Biochemist: The target is an EthD domain-containing protein.

Target sequence: MTGLLGRGALVNWGGVVAEQEDDYNMWHSREHMPERLAVPGFRRGRRGVAPEGTPAARKYFMMYEAVDAEVFISAPYLARLNDPTPWTRRILSAYIEPSRTVCRVVADKGDGVGGWLATLQFWASDVTGLRAFAASDWIDRVMALNGILGASALEGDRALGQQPTAEKTFRESRGDRDRTVDFALLVEGFDQAPTEAAAHGLAAEAEAATGLAPVVTLYRMQHVITNVDVAATA

Starting binder: DVFDSDDEEVRRVALSMVVFLMENFGFSLDEAKELVRRVLKENNADYDPERMFEVRDPLYDFGRREFLAARRR

Co-folded model of the target and the binder:
């Protein structure tokens, strides 16, 4: 069974200024995700929040799952972006260092949505090793771990995601926030501890295979909503 | 115009930059298109997908500055 509901994903990492955080969460759940899920090709939206101690730029993870990556530059989607609500306009000033990447789903297994999700973010000028790793049996090994119910590999869309090597390496060495990722791995589980352990084990395995160390961030799923939920309430 | 280029990749990258500005800063479609044209031209990156990819991080910083400047007007 596949864990993601399509071949495309829009993945976002970011923070929210503290004084607008409650408004952001209400806006994202009550207005924004339902509006996006009404766009043809959007299938599921999610938001997770990181534990205390996580850098502000990675406090939130938001993902839309769609039929394919082209949904995220489609005419119906653009029409919605061109008519933001007053609430949306207010929230846009609250973001801290947003990272947005349109991705293709290149590997996926899962049994629905878990309560915890870990993200492994990679930046690389050449993703050939990550593609090979994503095509290996890594996903079967991760899915066999206790408490794990989903895993996925996402590749940044070529038109949106790749940058020259030297500039990316420089920003990574300084700890700079990246606006896009080149590749991501996701691990979903029942509880915090097994999900975190699986993610760090996967990070070590991926680094051994590719020479690339990801940034690992853990999230508690706050809200998950599908296009079926929106259609049932319309 | 990059949005009317015969090269599909040029059109796709330009459009993705428009979507980025609209989604993160709330510019209208026409405003976002004009900002993308300006950023690409100022960085000598128009009509070359490899060069266009190079301005994605600058696009964020540019978009934020324009967003804040518009709020002060």
């Amino acid at each position: 069974m596949t864990g993601l509901l399509g071949r495309g994903a829009l993945v976002n990492w970011g923070g929210v200024v503290a004084e607008q955080e409650d408004d952001y969460n209400m806006w994202h759940s009550r207005e924004h995700m339902p509006e996006r899920l009404a766009v043809p090709g959007f299938r599921r939206g999610r938001r997770g929040v990181a534990p205390e101690g996580t850098p502000a730029a990675r406090k939130y993870f938001m993902m839309y799952e769609a039929v394919d990556a082209e949904v995220f530059i489609s005419a119906p989607y653009l029409a919605r972006l061109n008519d933001p609500t007053p609430w949306t306009r207010r929230i846009l000033s609250a973001y801290i260092e947003p990272s947005r990447t349109v991705c293709r789903v290149v590997a996926d297994k899962g049994d629905g949505v878990g309560g915890w999700l870990a993200t492994l973010q990679f930046w690389a000028s050449d993703v050939t090793g990550l593609r090979a790793f994503a095509a290996s049996d890594w996903i079967d090994r991760v899915m066999a771990l206790n408490g794990i119910l989903g895993a996925s590999a996402l590749e940044g869309d070529r038109a949106l995601g790749q940058q020259p090597t030297a500039e990316k390496t420089f920003r990574e060495s300084r700890g700079d926030r990246d606006r896009t990722v080149d590749f991501a791995l996701l691990v979903e589980g029942f509880d915090q501890a097994p999900t975190e352990a699986a993610a760090h084990g996967l990070a070590a395995e991926a680094e051994a295979a590719t020479g690339l160390a990801p940034v690992v961030t853990l999230y508690r799923m706050q809200h998950v909503i599908t296009n079926v939920d929106v259609a049932a309430t319309a | 115009d990059v949005f009317d280029s015969d090269d599909e990749e040029v059109r796709r990258v330009a459009l993705s930059m428009v979507v980025f500005l609209m989604e993160n800063f709330g510019f209208s479609l026409d405003e976002a298109k004009e900002l993308v044209r300006r950023v690409l031209k100022e960085n000598n990156a128009d009509y070359d997908p490899e060069r266009m990819f190079e301005v994605r991080d600058p696009l964020y910083d540019f978009g934020r500055r324009e967003f804040l400047a518009a709020r002060r007007r």

Structural biologist: All the structures and binding effects we discuss are computed predictions, not measurements.

Biochemist: What would you expect from S16A in the binder?

Structural biologist: Expect much weaker binding, probably. Ser16, in the binder's first helix, rests against the target's Leu160, and with alanine there is no reliable docked structure. That contact hardly explains why losing a hydroxyl costs so much. The parent sequence keeps serine.

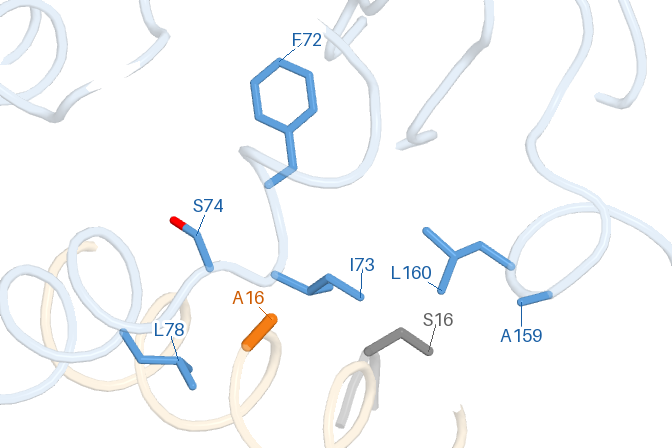
S16A on the parent's pose near the target's Ala159 and Leu160, with the old side chain gray, the new one orange and target residues blue. Throughout, dashed lines are the polar contacts of just the one model drawn; some don't hold up in repeat predictions, and the text doesn't count them.

Biochemist: Which direction does binding move with V19E?

Structural biologist: Sharply downward, in the prediction. Val19, also in the first helix, nestles among the target's Ile73, Tyr77, Leu78 and Leu81. The mutant finds no convincing placement, presumably because burying a charge in that greasy patch is costly. Valine stays.

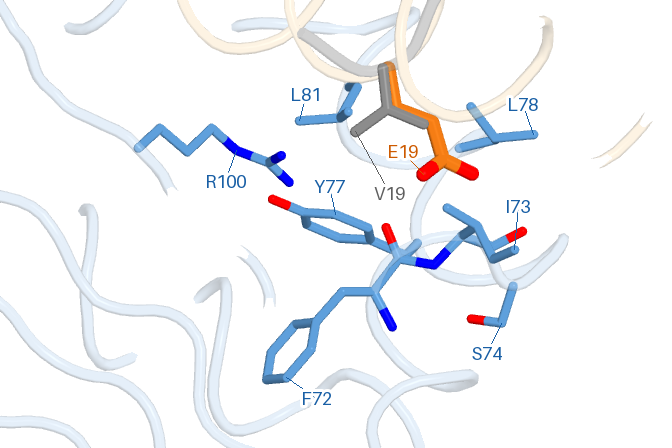
V19E on the parent's pose, with the target's Ile73, Tyr77, Leu78 and Leu81.

Biochemist: Is it true that M22W+F27L+R56Q would leave binding unaffected?

Structural biologist: No, predicted binding drops steeply. Met22, in the first helix, lies against the target's Leu81 and Asn82. The binder's loop residue Phe27 grazes Leu81, and its third-helix Arg56 brushes the target's Leu160, Gln162 and Thr180. The mutant's docking is uncertain. Tryptophan may be too bulky, but no swap is isolated, and none is kept.

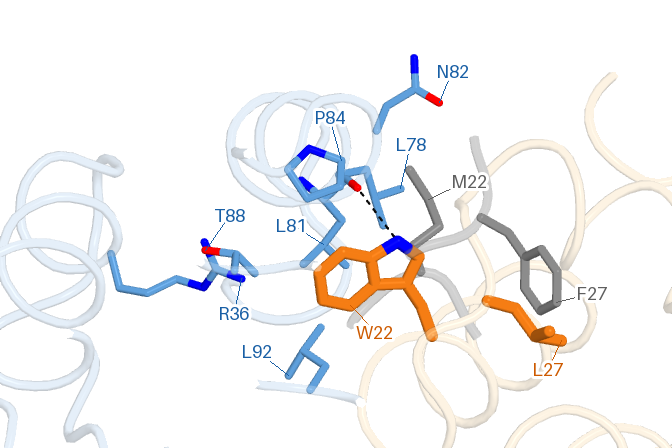
M22W and F27L, with the target's Leu78, Leu81 and Asn82.

Biochemist: What would you expect from V18L+E54D+F67L?

Structural biologist: Expect far weaker binding. Val18, in the first helix, only skims the target's Leu78. In the third, Glu54 skims the target's Pro164 and Phe67 leans on its Ser93. No dependable complex emerges, and these modest contacts don't identify a culprit. The parent sequence stands.

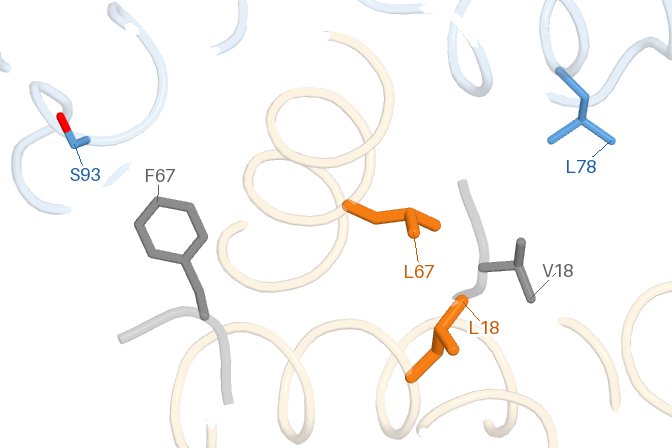
V18L and F67L on the parent's pose, with the target's Leu78 and Ser93.

Biochemist: Which way does binding go with E23A?

Structural biologist: Far downward, as modelled. The first helix's Glu23 hydrogen-bonds to the target's Tyr77 and lies against its Leu81 and Arg100. Alanine has neither the reach nor the hydrogen-bond acceptor, which may be why the mutant has no trustworthy pose. Glutamate stays.

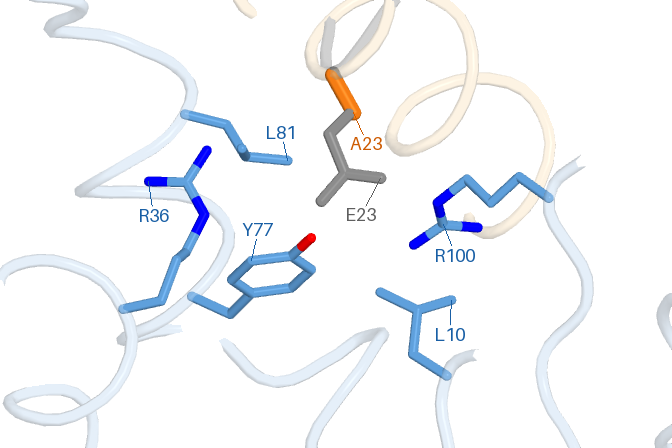
E23A on the parent's pose, with the target's Tyr77, Leu81 and Arg100.

Biochemist: Would V18Y leave binding unaffected?

Structural biologist: No, it is predicted to fall heavily. The binder's Val18 hardly meets the target's Leu78, yet with tyrosine the docking becomes unreliable. A large ring might crowd the interface or disturb the binder's own packing, though the contacts can't tell us. We keep valine.

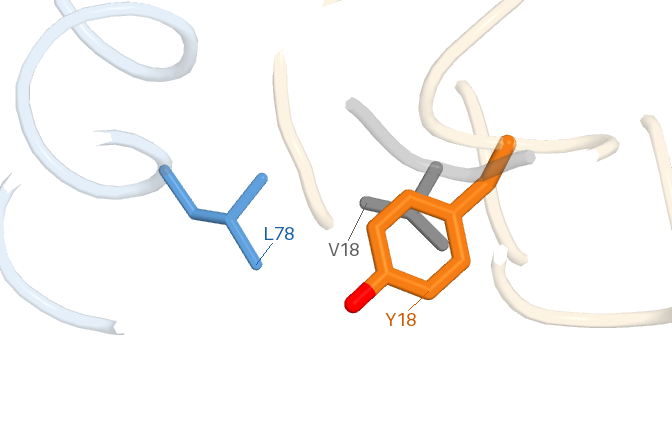
V18Y beside the target's Leu78.

Biochemist: What would you expect from D57E?

Structural biologist: Expect stronger binding, probably. Asp57, in the third helix, forms a salt bridge with the target's Arg171, whereas the longer glutamate rests on its Thr165 and the binder shifts. The binder's Ser16 gains a hydrogen bond to the target's Ala159 backbone, while its Arg12 and Phe20 reach Leu160 and Gln162. Its Leu15, Tyr60 and Phe67 let go of the target's Leu78, Arg179 and Ser93, respectively. The benefit may come from this closer fit along the target's loop. This mutant becomes the parent sequence.

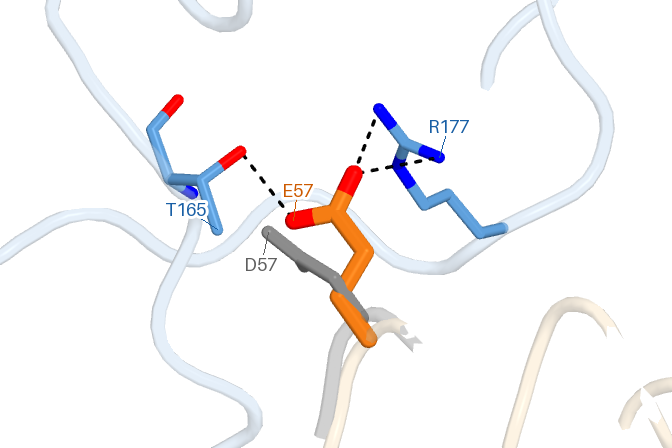
D57E, with the old binder laid onto the new pose, near the target's Thr165 and Arg177.

Biochemist: Which direction does binding move with F53Y?

Structural biologist: Upward, by prediction. Either ring at this third-helix position lies on the target's Arg158 and Ala159. Elsewhere, the binder's Phe20 picks up the target's Ser99 and Arg100, and its Phe25 picks up Pro98. The added hydroxyl has no evident partner, so a subtle reseating may be responsible. Tyrosine joins the parent sequence.

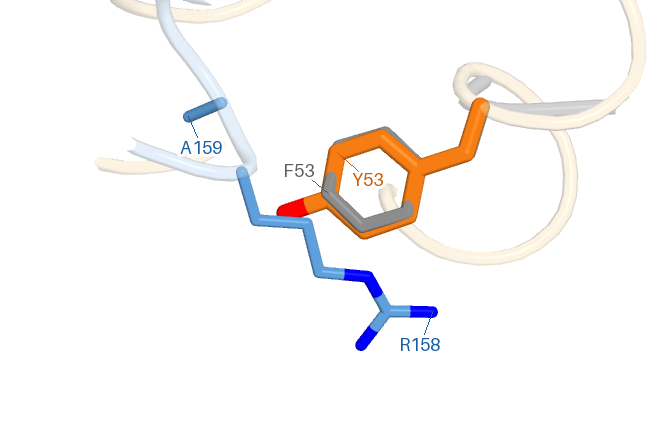
F53Y with the target's Arg158 and Ala159.

Biochemist: Is it true that V13I would leave binding unaffected?

Structural biologist: Yes, predicted binding is essentially unchanged. Valine and isoleucine at this first-helix position both touch the target's Ala159, and the extra carbon finds no new partner. The parent sequence stays as it is.

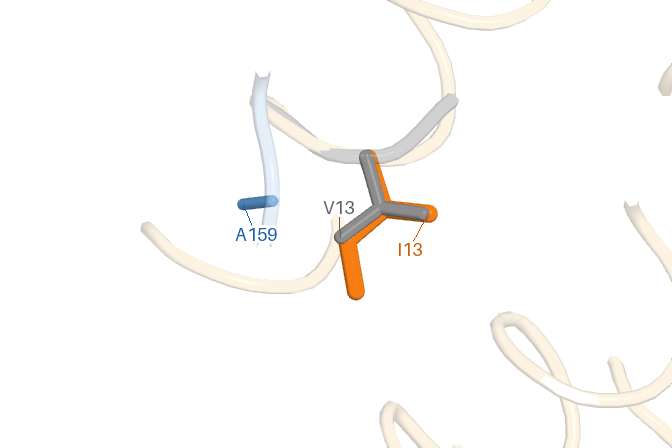
V13I beside the target's Ala159.

Biochemist: What would you expect from V13I+R38E+P58E?

Structural biologist: Expect stronger binding, probably. The binder's Ile13 still touches the target's Ala159, and position 38, in the second helix, has no lasting target contact before or after. Pro58, in the third helix, has none either, but Glu58 lies against the target's Lys168 and forms a salt bridge with it.

The pose shifts too. The binder's Phe20 and Arg56 gain the target's Gln163, and its Leu29 gains Leu78, while its Val19 leaves Ile73 and Leu78 and its Phe20 leaves Ser99. The new charge pair is a plausible cause, and V13I alone is neutral, but R38E and P58E are never separated. All three swaps enter the parent sequence.

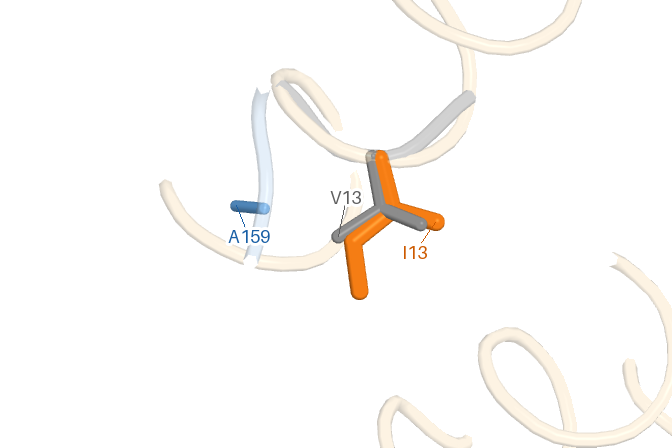
The V13I swap in this mutant, beside the target's Ala159.

Biochemist: Which way does binding go with R56E?

Structural biologist: Steeply downward, in the prediction. The binder's Arg56 hydrogen-bonds to the backbone of the target's Arg158 and Ala159 and rests on Gln163. In a shifted pose, glutamate instead hydrogen-bonds to the target's Arg179 and Thr180, close to the like charge of Asp178. Losing arginine's hydrogen-bond donors and adding repulsion probably outweigh the new contacts. Arginine stays.

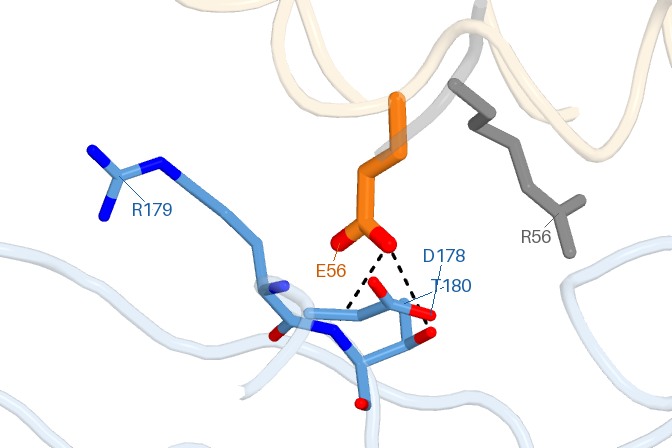
R56E, with the old binder laid onto the new pose, near the target's Asp178, Arg179 and Thr180.

Biochemist: Would E57N leave binding unaffected?

Structural biologist: No, computed binding drops a long way. In the current parent sequence, Glu57 makes a backbone hydrogen bond with the target's Arg171, while asparagine just rests on its Gln163. The binder's Phe20 and Arg56 lose Gln163, and its Glu58 stops packing against Lys168. A shorter, neutral side chain seems to unsettle its neighbours, so we keep glutamate.

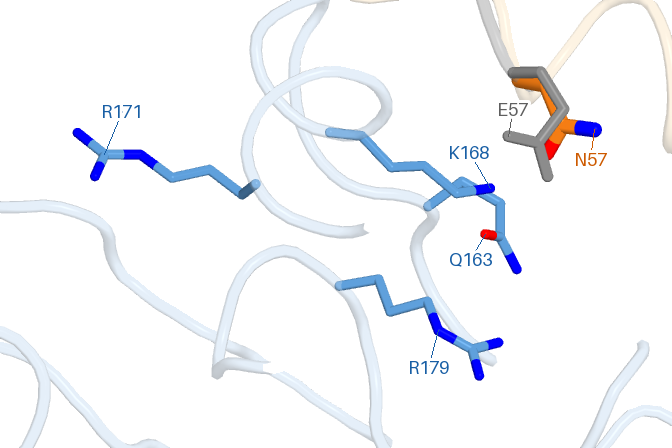
E57N with the target's Gln163, Lys168 and Arg171.

Biochemist: What would you expect from Y53W?

Structural biologist: Expect much weaker binding. Tryptophan keeps the target's Arg158 but trades Ala159 for Gln162, and the pose moves. The binder's Val19 regains the target's Leu78, but its Leu29 loses that residue and its Phe20 loses Gln163. The double ring is probably too large for a site that takes phenylalanine or tyrosine. Tyrosine stays.

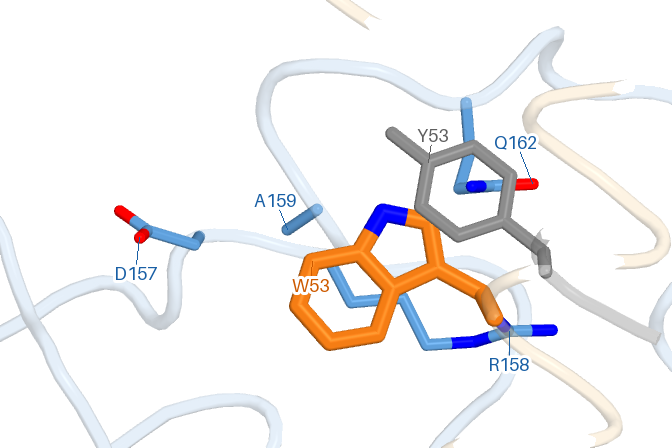
Y53W with the target's Arg158, Ala159 and Gln162.

Biochemist: Which direction does binding move with E57V?

Structural biologist: Far downward, as modelled. Valine loses the hydrogen bond with the target's Arg171 and only grazes its Gln163 and Arg177. The binder's Leu29 and Glu58 also stop packing on the target's Leu78 and Lys168. Since glutamate outdoes aspartate, asparagine and valine, I infer that both length and negative charge help in this basic neighbourhood. The parent sequence is unchanged.

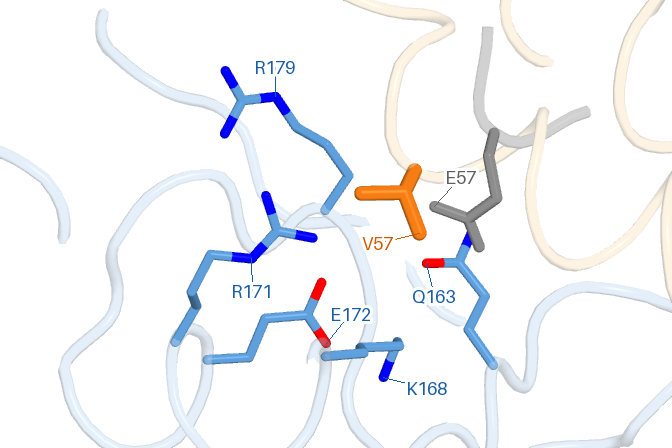
E57V with the target's Gln163, Lys168 and Arg171.

Biochemist: Is it true that R12K would leave binding unaffected?

Structural biologist: Yes, the prediction is about level. Arg12, in the first helix, forms salt bridges with the target's Glu70 and Asp157. Lysine keeps the one to Glu70, along with the packing on Ile73, Ala159 and Leu160. The Asp157 bridge goes, as does the backbone bond between the binder's Glu57 and the target's Arg171, so neither looks essential. With nothing gained, arginine stays.

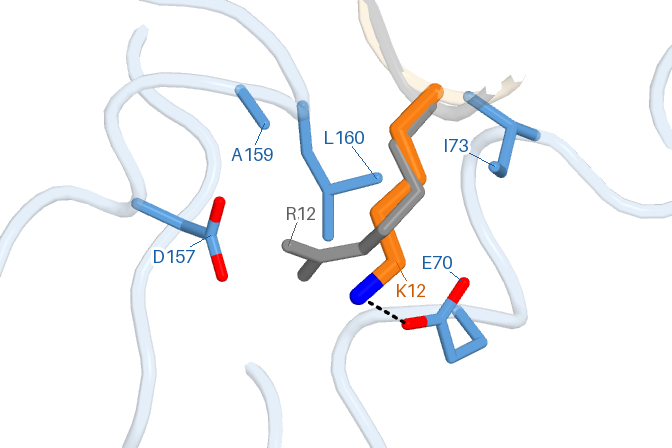
R12K with the target's Glu70, Ile73, Asp157, Ala159 and Leu160.

Biochemist: What would you expect from E58D?

Structural biologist: Expect roughly unchanged binding. Aspartate gives up the packing against the target's Lys168 but retains the salt bridge, and the binder's Glu57 gains a bridge to the target's Arg171. Charge appears to matter more than length at 58. The parent sequence keeps glutamate.

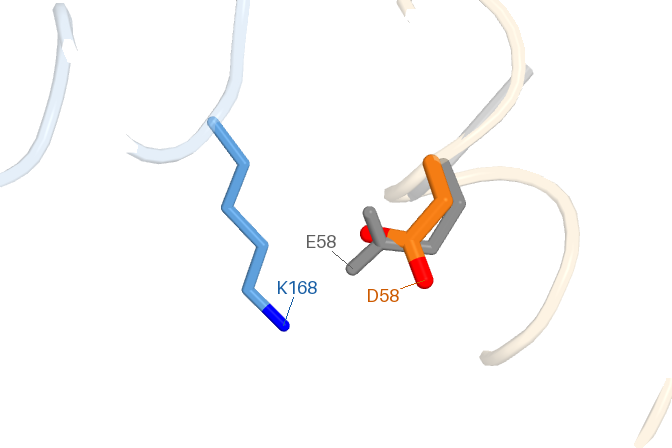
E58D beside the target's Lys168.

Biochemist: Which design comes out best overall?

Structural biologist: The one carrying V13I+R38E+F53Y+D57E+P58E. It is predicted to bind far better than the starting binder, with a confidently modelled interface.

Its sequence: DVFDSDDEEVRRIALSMVVFLMENFGFSLDEAKELVREVLKENNADYDPERMYEVREELYDFGRREFLAARRR

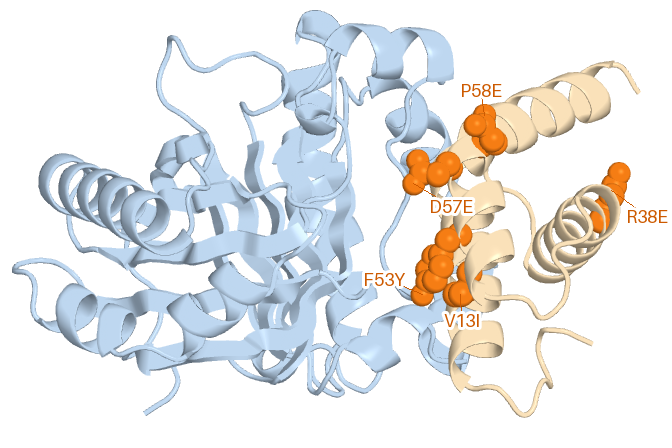
The whole final complex, with the target pale blue, the binder pale orange and the side chains that differ from the start as orange spheres.

Biochemist: So what does this target want from a binder?

Structural biologist: The predictions favor a first helix with a long positive side chain at 12, facing the target's Glu70, and serine at 16, bonding to its Ala159 backbone. They favor nonpolar valine at 19 against the target's Leu81, and glutamate at 23 for its Tyr77 and Arg100. The binder's Leu15, Met22 and Leu29 add packing across the target's Ile73, Leu78, Leu81 and Asn82, though none is varied alone.

In the third helix, they favor tyrosine at 53 over the target's Arg158 and Ala159, arginine at 56 for the backbone there, glutamate at 57 near its Arg171, and either acid at 58 for its Lys168. The binder's Tyr60, Asp61 and Arg64 extend the modelled interface around the target's Glu167.

They argue against alanine at binder positions 16 and 23, a negative charge at 19 or 56, a short neutral side chain at 57, and the bulk of tyrosine at 18 or tryptophan at 53.